Side-chain changes in a nanobody designed against an acylphosphatase

The target is an acylphosphatase from Oenococcus, with the sequence: MSLSKKIKDLLHNQPPKTENQDDPAAAISGDGLVRFHLLFSGRVQQVGFRYEAQQLAITLKLTGWVKNLFNGQVEMEIQGQPEKIESLINQLSTVGWIRIDRVERQQLPVDRQEKQFIVTG

The starting nanobody, numbered like the target sequentially along the chain, is: QVQLVESGGGSVQAGGSLRLSCAASGSISDYFRWAWFRQAPGKGREGVAVIFAAGIYADAVKGRFTISQDNAKNTLYLQMNSLKPEDTAMYYCAAKKYGSRGGSRFSPEGYDYWGQGTQVTVSS

Predicted structure:
């Protein structure tokens, strides 16, 4: 069996694994941490978003960073327990002046050295 | 508005596996949370698996079911292994909008959009 056929068989019709480890670099953490890159669209600038995100992150023990983009989006990397990340985004979406219309999400590898959540721009 | 279409249901013997799919007509990024629910005959609709950052599961299916999504295909999945007759139900895909009213993640009131369902039947 040639190497290319073996690779094709591995990629073709492989059932999804029952494990949560489809992307070992991005999905695996021994302490239950996950990290995401997020792009927020909506009424998310000039409405206190970054300040609220930092305060929520402190309370929820999440680490990462948040900044405004020139195109009107807010960019964030956020890391911690999955349920706490969900809680942060849910609570942001209910802050009176903030309107979140869309969040593009990409899982990233965990940064185990990160200790705080900062506003970077 | 998203439209949700489930597929992959069918009949299987106990111990078997099925993979459900939910095709979404819009972008998955437009919605805060996605879930699978099920409804057995004579019972209410109950939450099975929920995904936002990671999968969260009802106790009855932990270790046997896996929720996942493919954002490029706008498709949500439920891999169901070690199926039991108690898993027999109509399975529904559901989505929650950002900023919509609360509701628990395993309660039907927490979701704004629903598919028509796909039947799963597990025989002894």
């Amino acid at each position: 069996m040639s190497l290319s056929k073996k690779i094709k068989d591995l990629l073709h019709n492989q059932p999804p694994k029952t494990e949560n480890q489809d992307d070992p670099a991005a999905a695996i953490s021994g302490d239950g941490l996950v990290r995401f890159h997020l792009l927020f669209s909506g009424r998310v600038q000039q409405v206190g978003f970054r300040y609220e995100a930092q305060q929520l992150a402190i309370t929820l023990k999440l680490t990462g960073w948040v900044k405004n983009l020139f195109n009107g989006q807010v960019e964030m990397e956020i890391q911690g327990q999955p349920e706490k990340i969900e809680s942060l985004i849910n609570q942001l979406s209910t802050v009176g002046w903030i309107r979140i219309d869309r969040v593009e999400r990409q899982q990233l590898p965990v940064d185990r050295q990160e200790k705080q959540f900062i506003v970077t721009g | 508005q998203v439209q949700l279409v489930e597929s992959g249901g069918g009949s299987v013997q106990a111990g078997g596996s099925l993979r459900l799919s939910c095709a979404a007509s819009g972008s998955i990024s437009d919605y805060f949370r996605w879930a699978w629910f099920r409804q057995a005959p004579g019972k209410g609709r109950e939450g099975v698996a929920v995904i936002f950052a990671a999968g969260i599961y009802a106790d009855a299916v932990k270790g046997r079911f896996t929720i996942s999504q493919d954002n490029a295909k706008n498709t949500l999945y439920l891999q169901m292994n070690s199926l039991k007759p108690e898993d027999t139900a109509m399975y529904y895909c559901a989505a929650k909008k950002y900023g919509s009213r609360g509701g628990s993640r395993f309660s039907p009131e927490g979701y704004d959009y629903w598919g028509q369902g796909t039947q799963v039947t597990v025989s002894s």

Every structure and every effect on binding described here is a computed prediction rather than a measurement.

The first variant changes binder arginine 33 to tyrosine, in CDR1, where the arginine forms a salt bridge with target Glu86. The change is of interest because it is predicted to impair binding. No reliable pose emerges, plausibly because a neutral ring cannot replace the charge pairing. The starting design remains the parent, the best design so far, on which each variant is built.

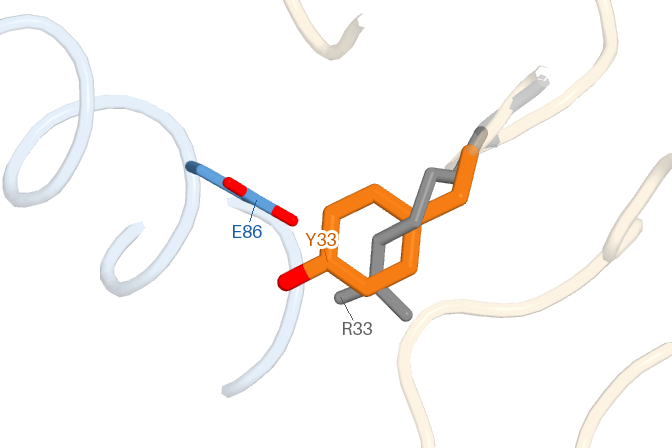
Arginine 33 to tyrosine beside target Glu86, overlaid on the parent's pose, with the old side chain gray, the new one orange and target residues blue. Each close-up shows one of several predicted models, with close polar atoms joined by dashes; some don't hold up in repeat predictions, and the text doesn't count them.

In CDR2, isoleucine 56 to histidine replaces a residue that grazes target Glu83 and Glu86. This variant is expected to bind less tightly than the parent. His56 rests against Glu83, but the binder shifts and its Ala54 leaves target Pro82, suggesting that accommodating the ring costs packing nearby.

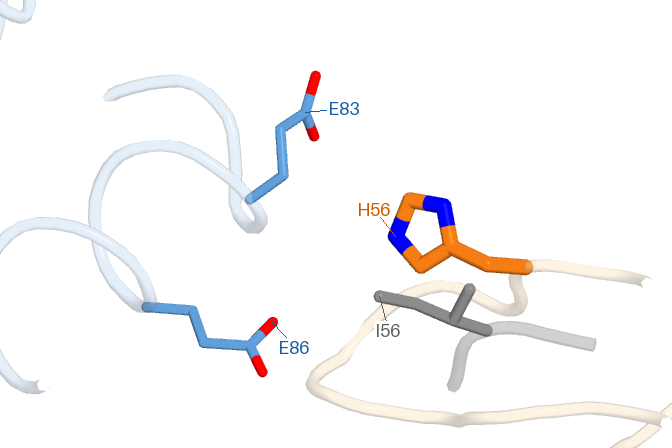
Isoleucine 56 to histidine, with target Glu83 and Glu86.

The next variant combines serine 27 to tryptophan, isoleucine 28 to tryptophan and isoleucine 56 to arginine. Ser27 lightly touches target Arg102, Ile28 target Arg105, and Ile56 the same two glutamates. Against the parent, the predicted result is worse. The binder cannot be placed with confidence, so contacts do not show which change is responsible.

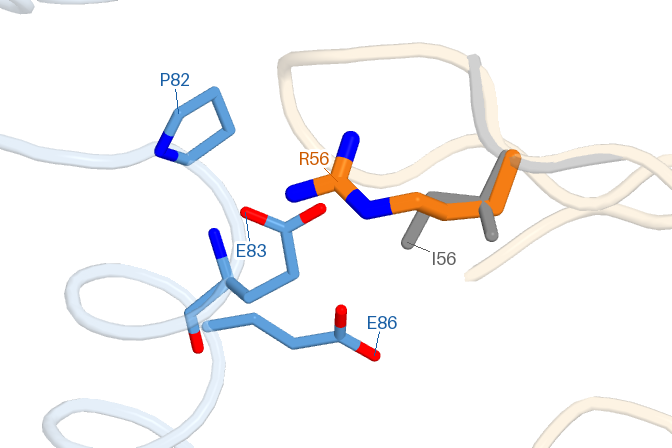
Isoleucine 56 to arginine, overlaid on the parent's pose near target Pro82, Glu83 and Glu86.

Serine 27 to threonine comes with phenylalanine 52 to tryptophan and tyrosine 57 to isoleucine. Ser27 is peripheral and Tyr57 makes no consistent contact, but Phe52 lies against target Ile85, Glu86, Ile89 and Arg105, its backbone hydrogen bonding to the last. Given these changes, the binder is predicted to bind far worse. No dependable pose results. Tryptophan may crowd position 52, although its effect is not isolated.

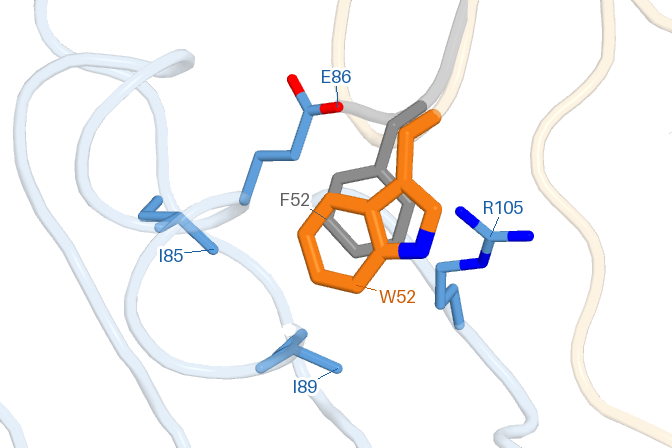
Phenylalanine 52 to tryptophan, overlaid on the parent's pose among target Ile85, Glu86, Ile89 and Arg105.

Another variant joins isoleucine 28 to tryptophan, arginine 33 to tyrosine and alanine 53 to isoleucine. Ile28 brushes target Arg105, Arg33 pairs with target Glu86, and Ala53 sits against target Phe36 and Pro82. By prediction, the combination probably impairs binding. Ile53 additionally reaches target Ile85 and Glu86, but Tyr33 only grazes Glu86 and Trp28 finds no stable partner. The pose shifts, breaking the backbone bond from Ser29 to target Val103 and parting Phe32 from target Glu86 and Phe52 from target Ile85. The lost salt bridge is a likely contributor, since Tyr33 alone is also unfavorable.

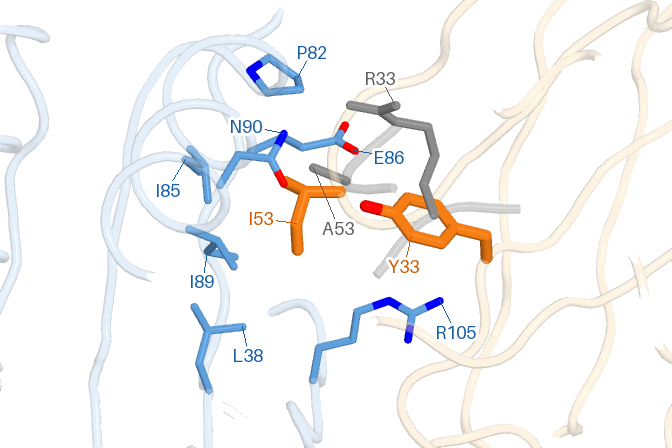
Alanine 53 to isoleucine and arginine 33 to tyrosine, with target Pro82, Ile85, Glu86 and Ile89.

Serine 29 to lysine, aspartate 30 to tyrosine and alanine 54 to valine are tried together. Ser29 lies against target Arg102 and Glu104 while bonding backbone to backbone with Val103; Asp30 forms a salt bridge with target Arg102, and Ala54 touches target Pro82. The computed result is weaker binding. In a shifted pose, Tyr30 meets target Arg102 and Glu104 and Val54 adds target Thr18, but Lys29 merely skims Val103. The new packing apparently fails to repay the lost polar bonds.

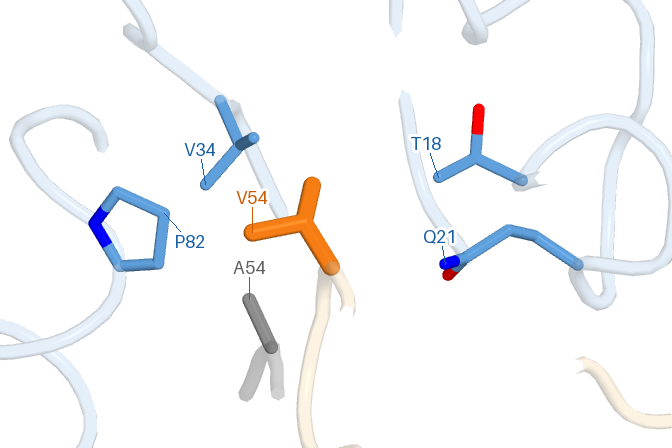
Alanine 54 to valine, with target Thr18, Gln21, Val34 and Pro82.

Aspartate 30 to threonine alters only the binder's charged partner for target Arg102. It merits attention because it weakens predicted binding. Thr30 holds no steady contact, the binder moves, and Ser29 loses its backbone bond to target Val103. The salt bridge may therefore help keep CDR1 aligned with this target strand.

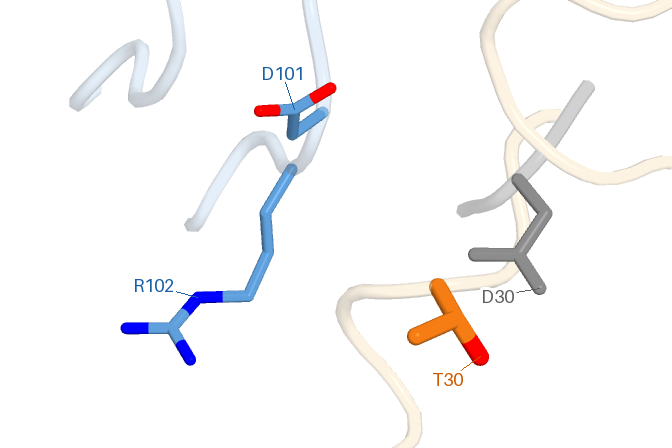
Aspartate 30 to threonine, with target Asp101 and Arg102.

Serine 27 to tyrosine, serine 29 to tryptophan and glycine 99 to leucine enlarge three small residues. Ser29 pairs with the target strand, while Ser27 and Gly99 just reach target Arg102 and Ser93, respectively. The variant is expected to bind far less tightly than the parent. It has no trustworthy pose; added bulk may obstruct the approach to the strand, but the changes cannot be separated.

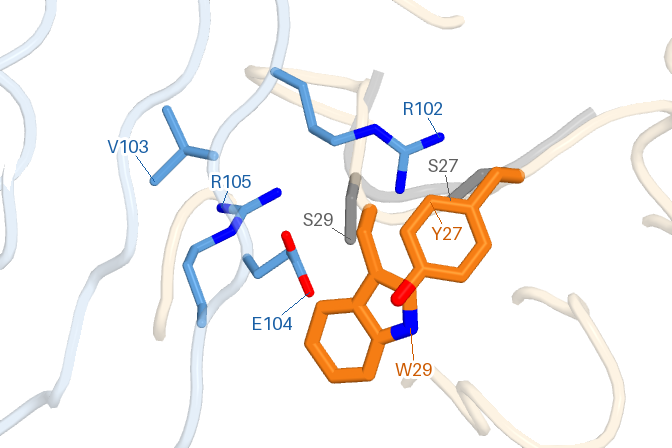
Serine 29 to tryptophan and serine 27 to tyrosine, overlaid on the parent's pose along target Arg102 to Arg105.

Serine 29 to arginine changes only the residue lying along target Arg102, Val103 and Glu104. Relative to the parent, the prediction is far worse. Although Glu104 offers an opposite charge, no convincing pose is found. A long cationic side chain may fit poorly so near target Arg102 and Arg105.

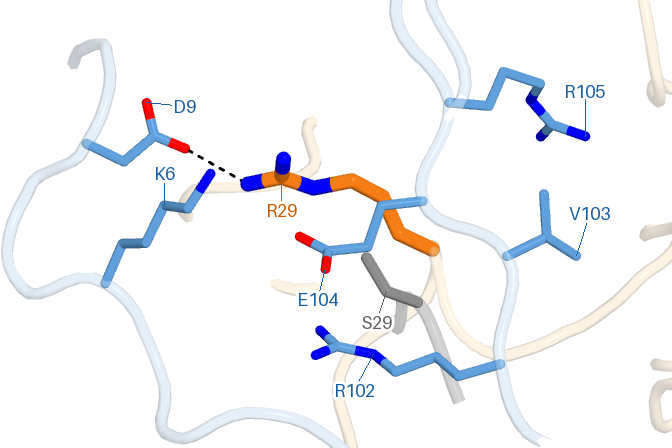
Serine 29 to arginine, with target Arg102, Val103, Glu104 and Arg105.

Serine 29 to glycine, arginine 33 to glycine and glycine 99 to leucine together affect the strand contact, the salt bridge to target Glu86 and a light touch on target Ser93. If the binder receives all three, it is expected to bind worse. Its placement is uncertain. Loss of the arginine's charge and a more flexible CDR1 are both possible causes.

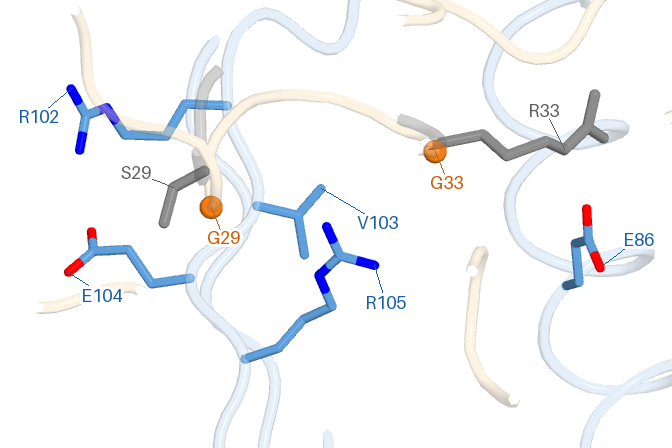
Serine 29 and arginine 33 each to glycine, overlaid on the parent's pose with target Glu86 and Arg102 to Arg105.

Alanine 53 to tyrosine puts a ring where a methyl group meets target Phe36 and Pro82. As modelled, this probably impairs binding severely. No reliable pose remains. Since isoleucine could be accommodated here in an earlier variant, the difficulty may lie in the length and rigidity of tyrosine.

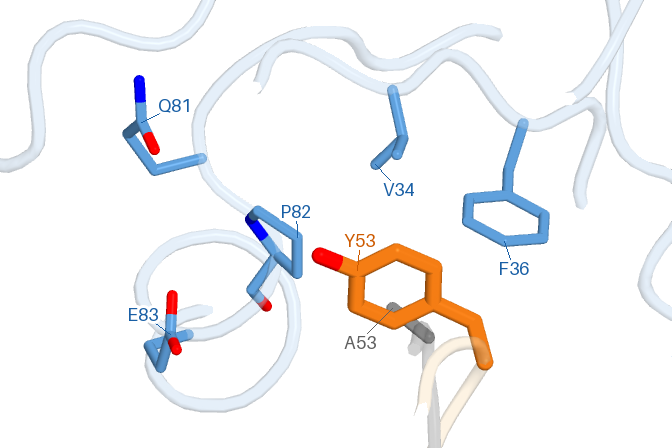
Alanine 53 to tyrosine, overlaid on the parent's pose near target Val34, Phe36 and Pro82.

Aspartate 30 to leucine substitutes a nonpolar side chain of similar size for the partner of target Arg102. The calculation gives much weaker binding. The complex has no well-defined pose. Taken with the threonine result, this suggests that the negative charge matters at position 30.

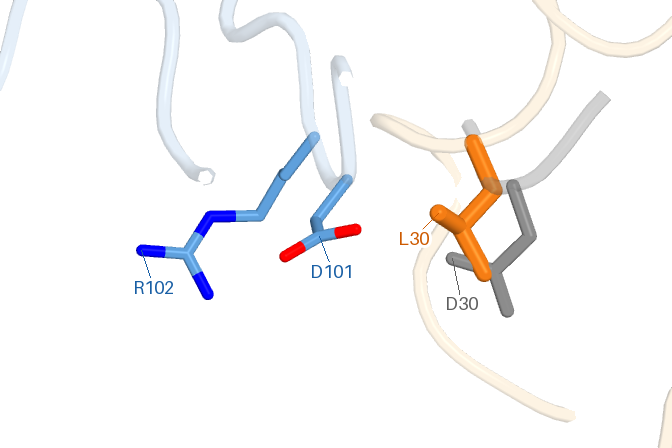
Aspartate 30 to leucine, with target Asp101 and Arg102.

Isoleucine 28 to tryptophan is next combined with tyrosine 31 to glutamate and tyrosine 57 to threonine. Ile28 and Tyr31 scarcely reach target Arg105, and Tyr57 has no regular target partner. The set is notable because it greatly impairs predicted binding. No credible pose is obtained, and the sparse original contacts do not explain so large an effect.

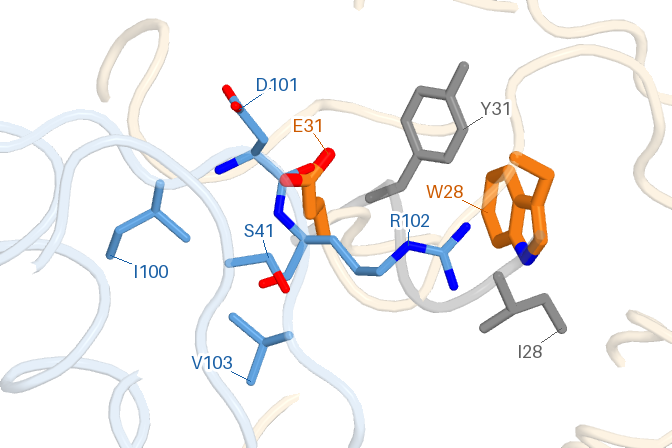
Tyrosine 31 to glutamate and isoleucine 28 to tryptophan, overlaid on the parent's pose near target Ile100 to Val103.

Phenylalanine 32 to leucine, alanine 53 to isoleucine and tyrosine 98 to phenylalanine are made together, still on the starting design. Phe32 contacts target Glu86, Ile89 and Asn90; Ala53 meets target Phe36 and Pro82; and Tyr98, in CDR3, covers target Ile89, Ile100, Arg102 and Val103. This variant is expected to bind far more tightly than the parent, and it becomes the new parent.

Leu32 keeps the old contacts and adds a backbone hydrogen bond to target Arg105. Ile53 fits against target Phe36 and Ile85 and pairs its backbone with that of target Ala26, while Phe98 adds target Asp101. Elsewhere, framework Ser68 and Gln69 hydrogen bond to target Asp22 and Asp23, and the binder's own Arg105 bonds to the backbone of target Glu83. A better fit between nonpolar surfaces may let the whole binder settle closer. No single change can take the credit, and Ile53 also appeared in an unfavorable combination.

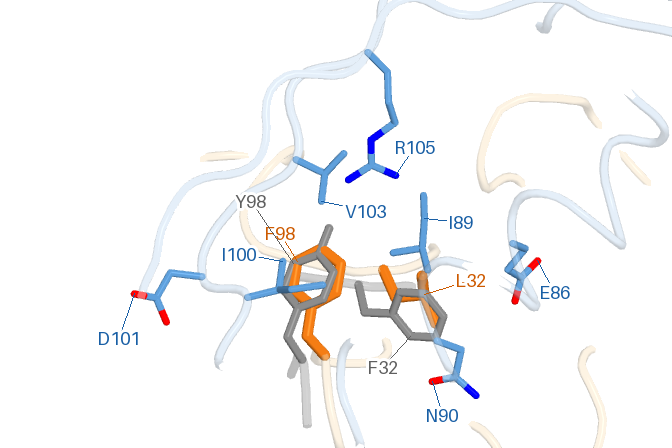
Tyrosine 98 to phenylalanine and phenylalanine 32 to leucine, with target Glu86, Ile89, Asn90, Ile100 and Val103.

Binder arginine 105 to tyrosine replaces a CDR3 residue that lies against target Glu83, bonds to its backbone and forms a salt bridge with target Glu86. Compared with the new parent, predicted binding is far worse, and the change is dropped. Tyr105 retains only a glancing contact with Glu86, and Ile53 loses its bond to target Ala26. This acidic helix face seems to call for positive charge, as it does opposite binder position 33.

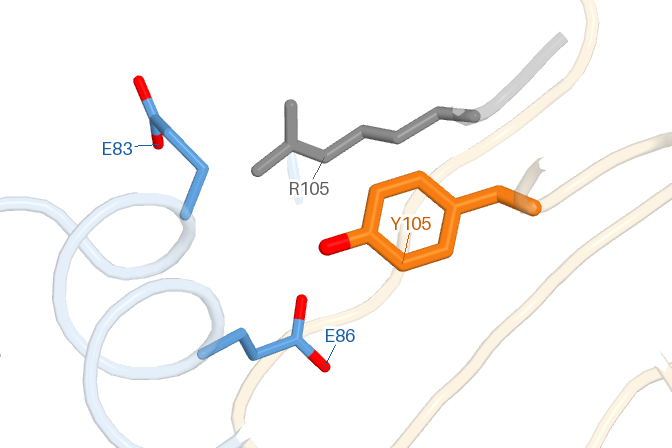
Binder arginine 105 to tyrosine, with target Glu83 and Glu86.

Phenylalanine 52 to valine shrinks the side chain that rests on target Ile85, Glu86, Ile89 and Arg105. With this change the binder is predicted to bind better, and it is carried forward. Val52 keeps only the Glu86 contact and the backbone bond to target Arg105. Framework Ile67 gains a backbone bond with target Ala25, and Phe98 reaches target Ser93, while Leu32, Ile53 and Phe98 lose their links to target Glu86, Ala26 and Ile89, respectively. These exchanges do not clearly explain the gain, though a smaller residue may ease the framework's approach to the target loop.

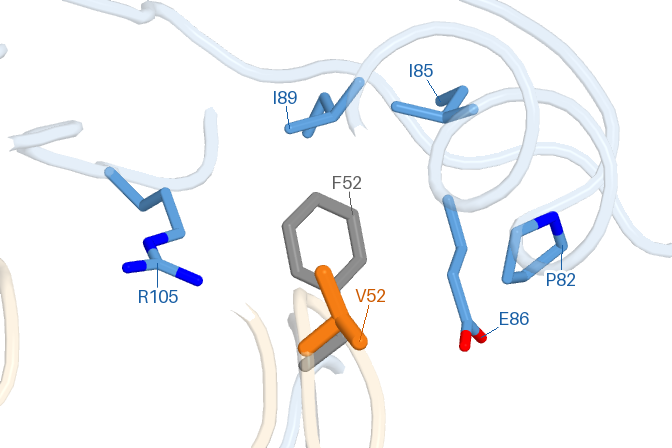
Phenylalanine 52 to valine, with target Ile85, Glu86, Ile89 and Arg105.

The best design overall carries Leu32, Val52, Ile53 and Phe98. Its interface is confidently modelled, and it is predicted to bind far better than the starting design. Its sequence is: QVQLVESGGGSVQAGGSLRLSCAASGSISDYLRWAWFRQAPGKGREGVAVIVIAGIYADAVKGRFTISQDNAKNTLYLQMNSLKPEDTAMYYCAAKKFGSRGGSRFSPEGYDYWGQGTQVTVSS

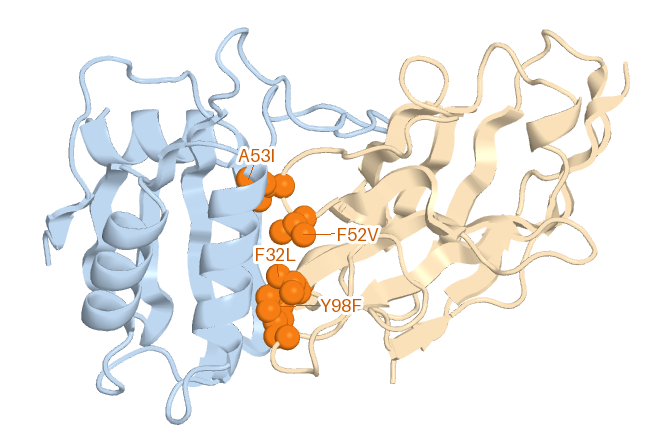
The final complex, with the target pale blue, the binder pale orange and side chains that differ from the start as orange spheres.

The predictions favor a binder that matches this target's charges: arginines at binder positions 33 and 105 facing Glu86 on the target helix, and aspartate at 30 facing Arg102 on the target strand. They also favor serine at 29, whose backbone pairs with target Val103. Every variant that replaces one of these four residues is predicted to bind less well.

Around those anchors, the predictions prefer nonpolar side chains of suitable size. These are valine at 52 and, as a set, leucine at 32 against target Ile89 and Asn90, isoleucine at 53 against target Phe36, Ile85 and Ile89, and phenylalanine at 98 along target Ile100 to Val103. Framework residues 67 to 69 extend the modelled interface to the target loop from Asp22 to Ala25, largely through backbone bonds, although their side chains are untested. The predictions argue against neutralizing the salt bridges, placing arginine at 29 or tyrosine at 53, and, less certainly because they occur only in combinations, introducing large aromatic residues at 27, 28, 29 or 52.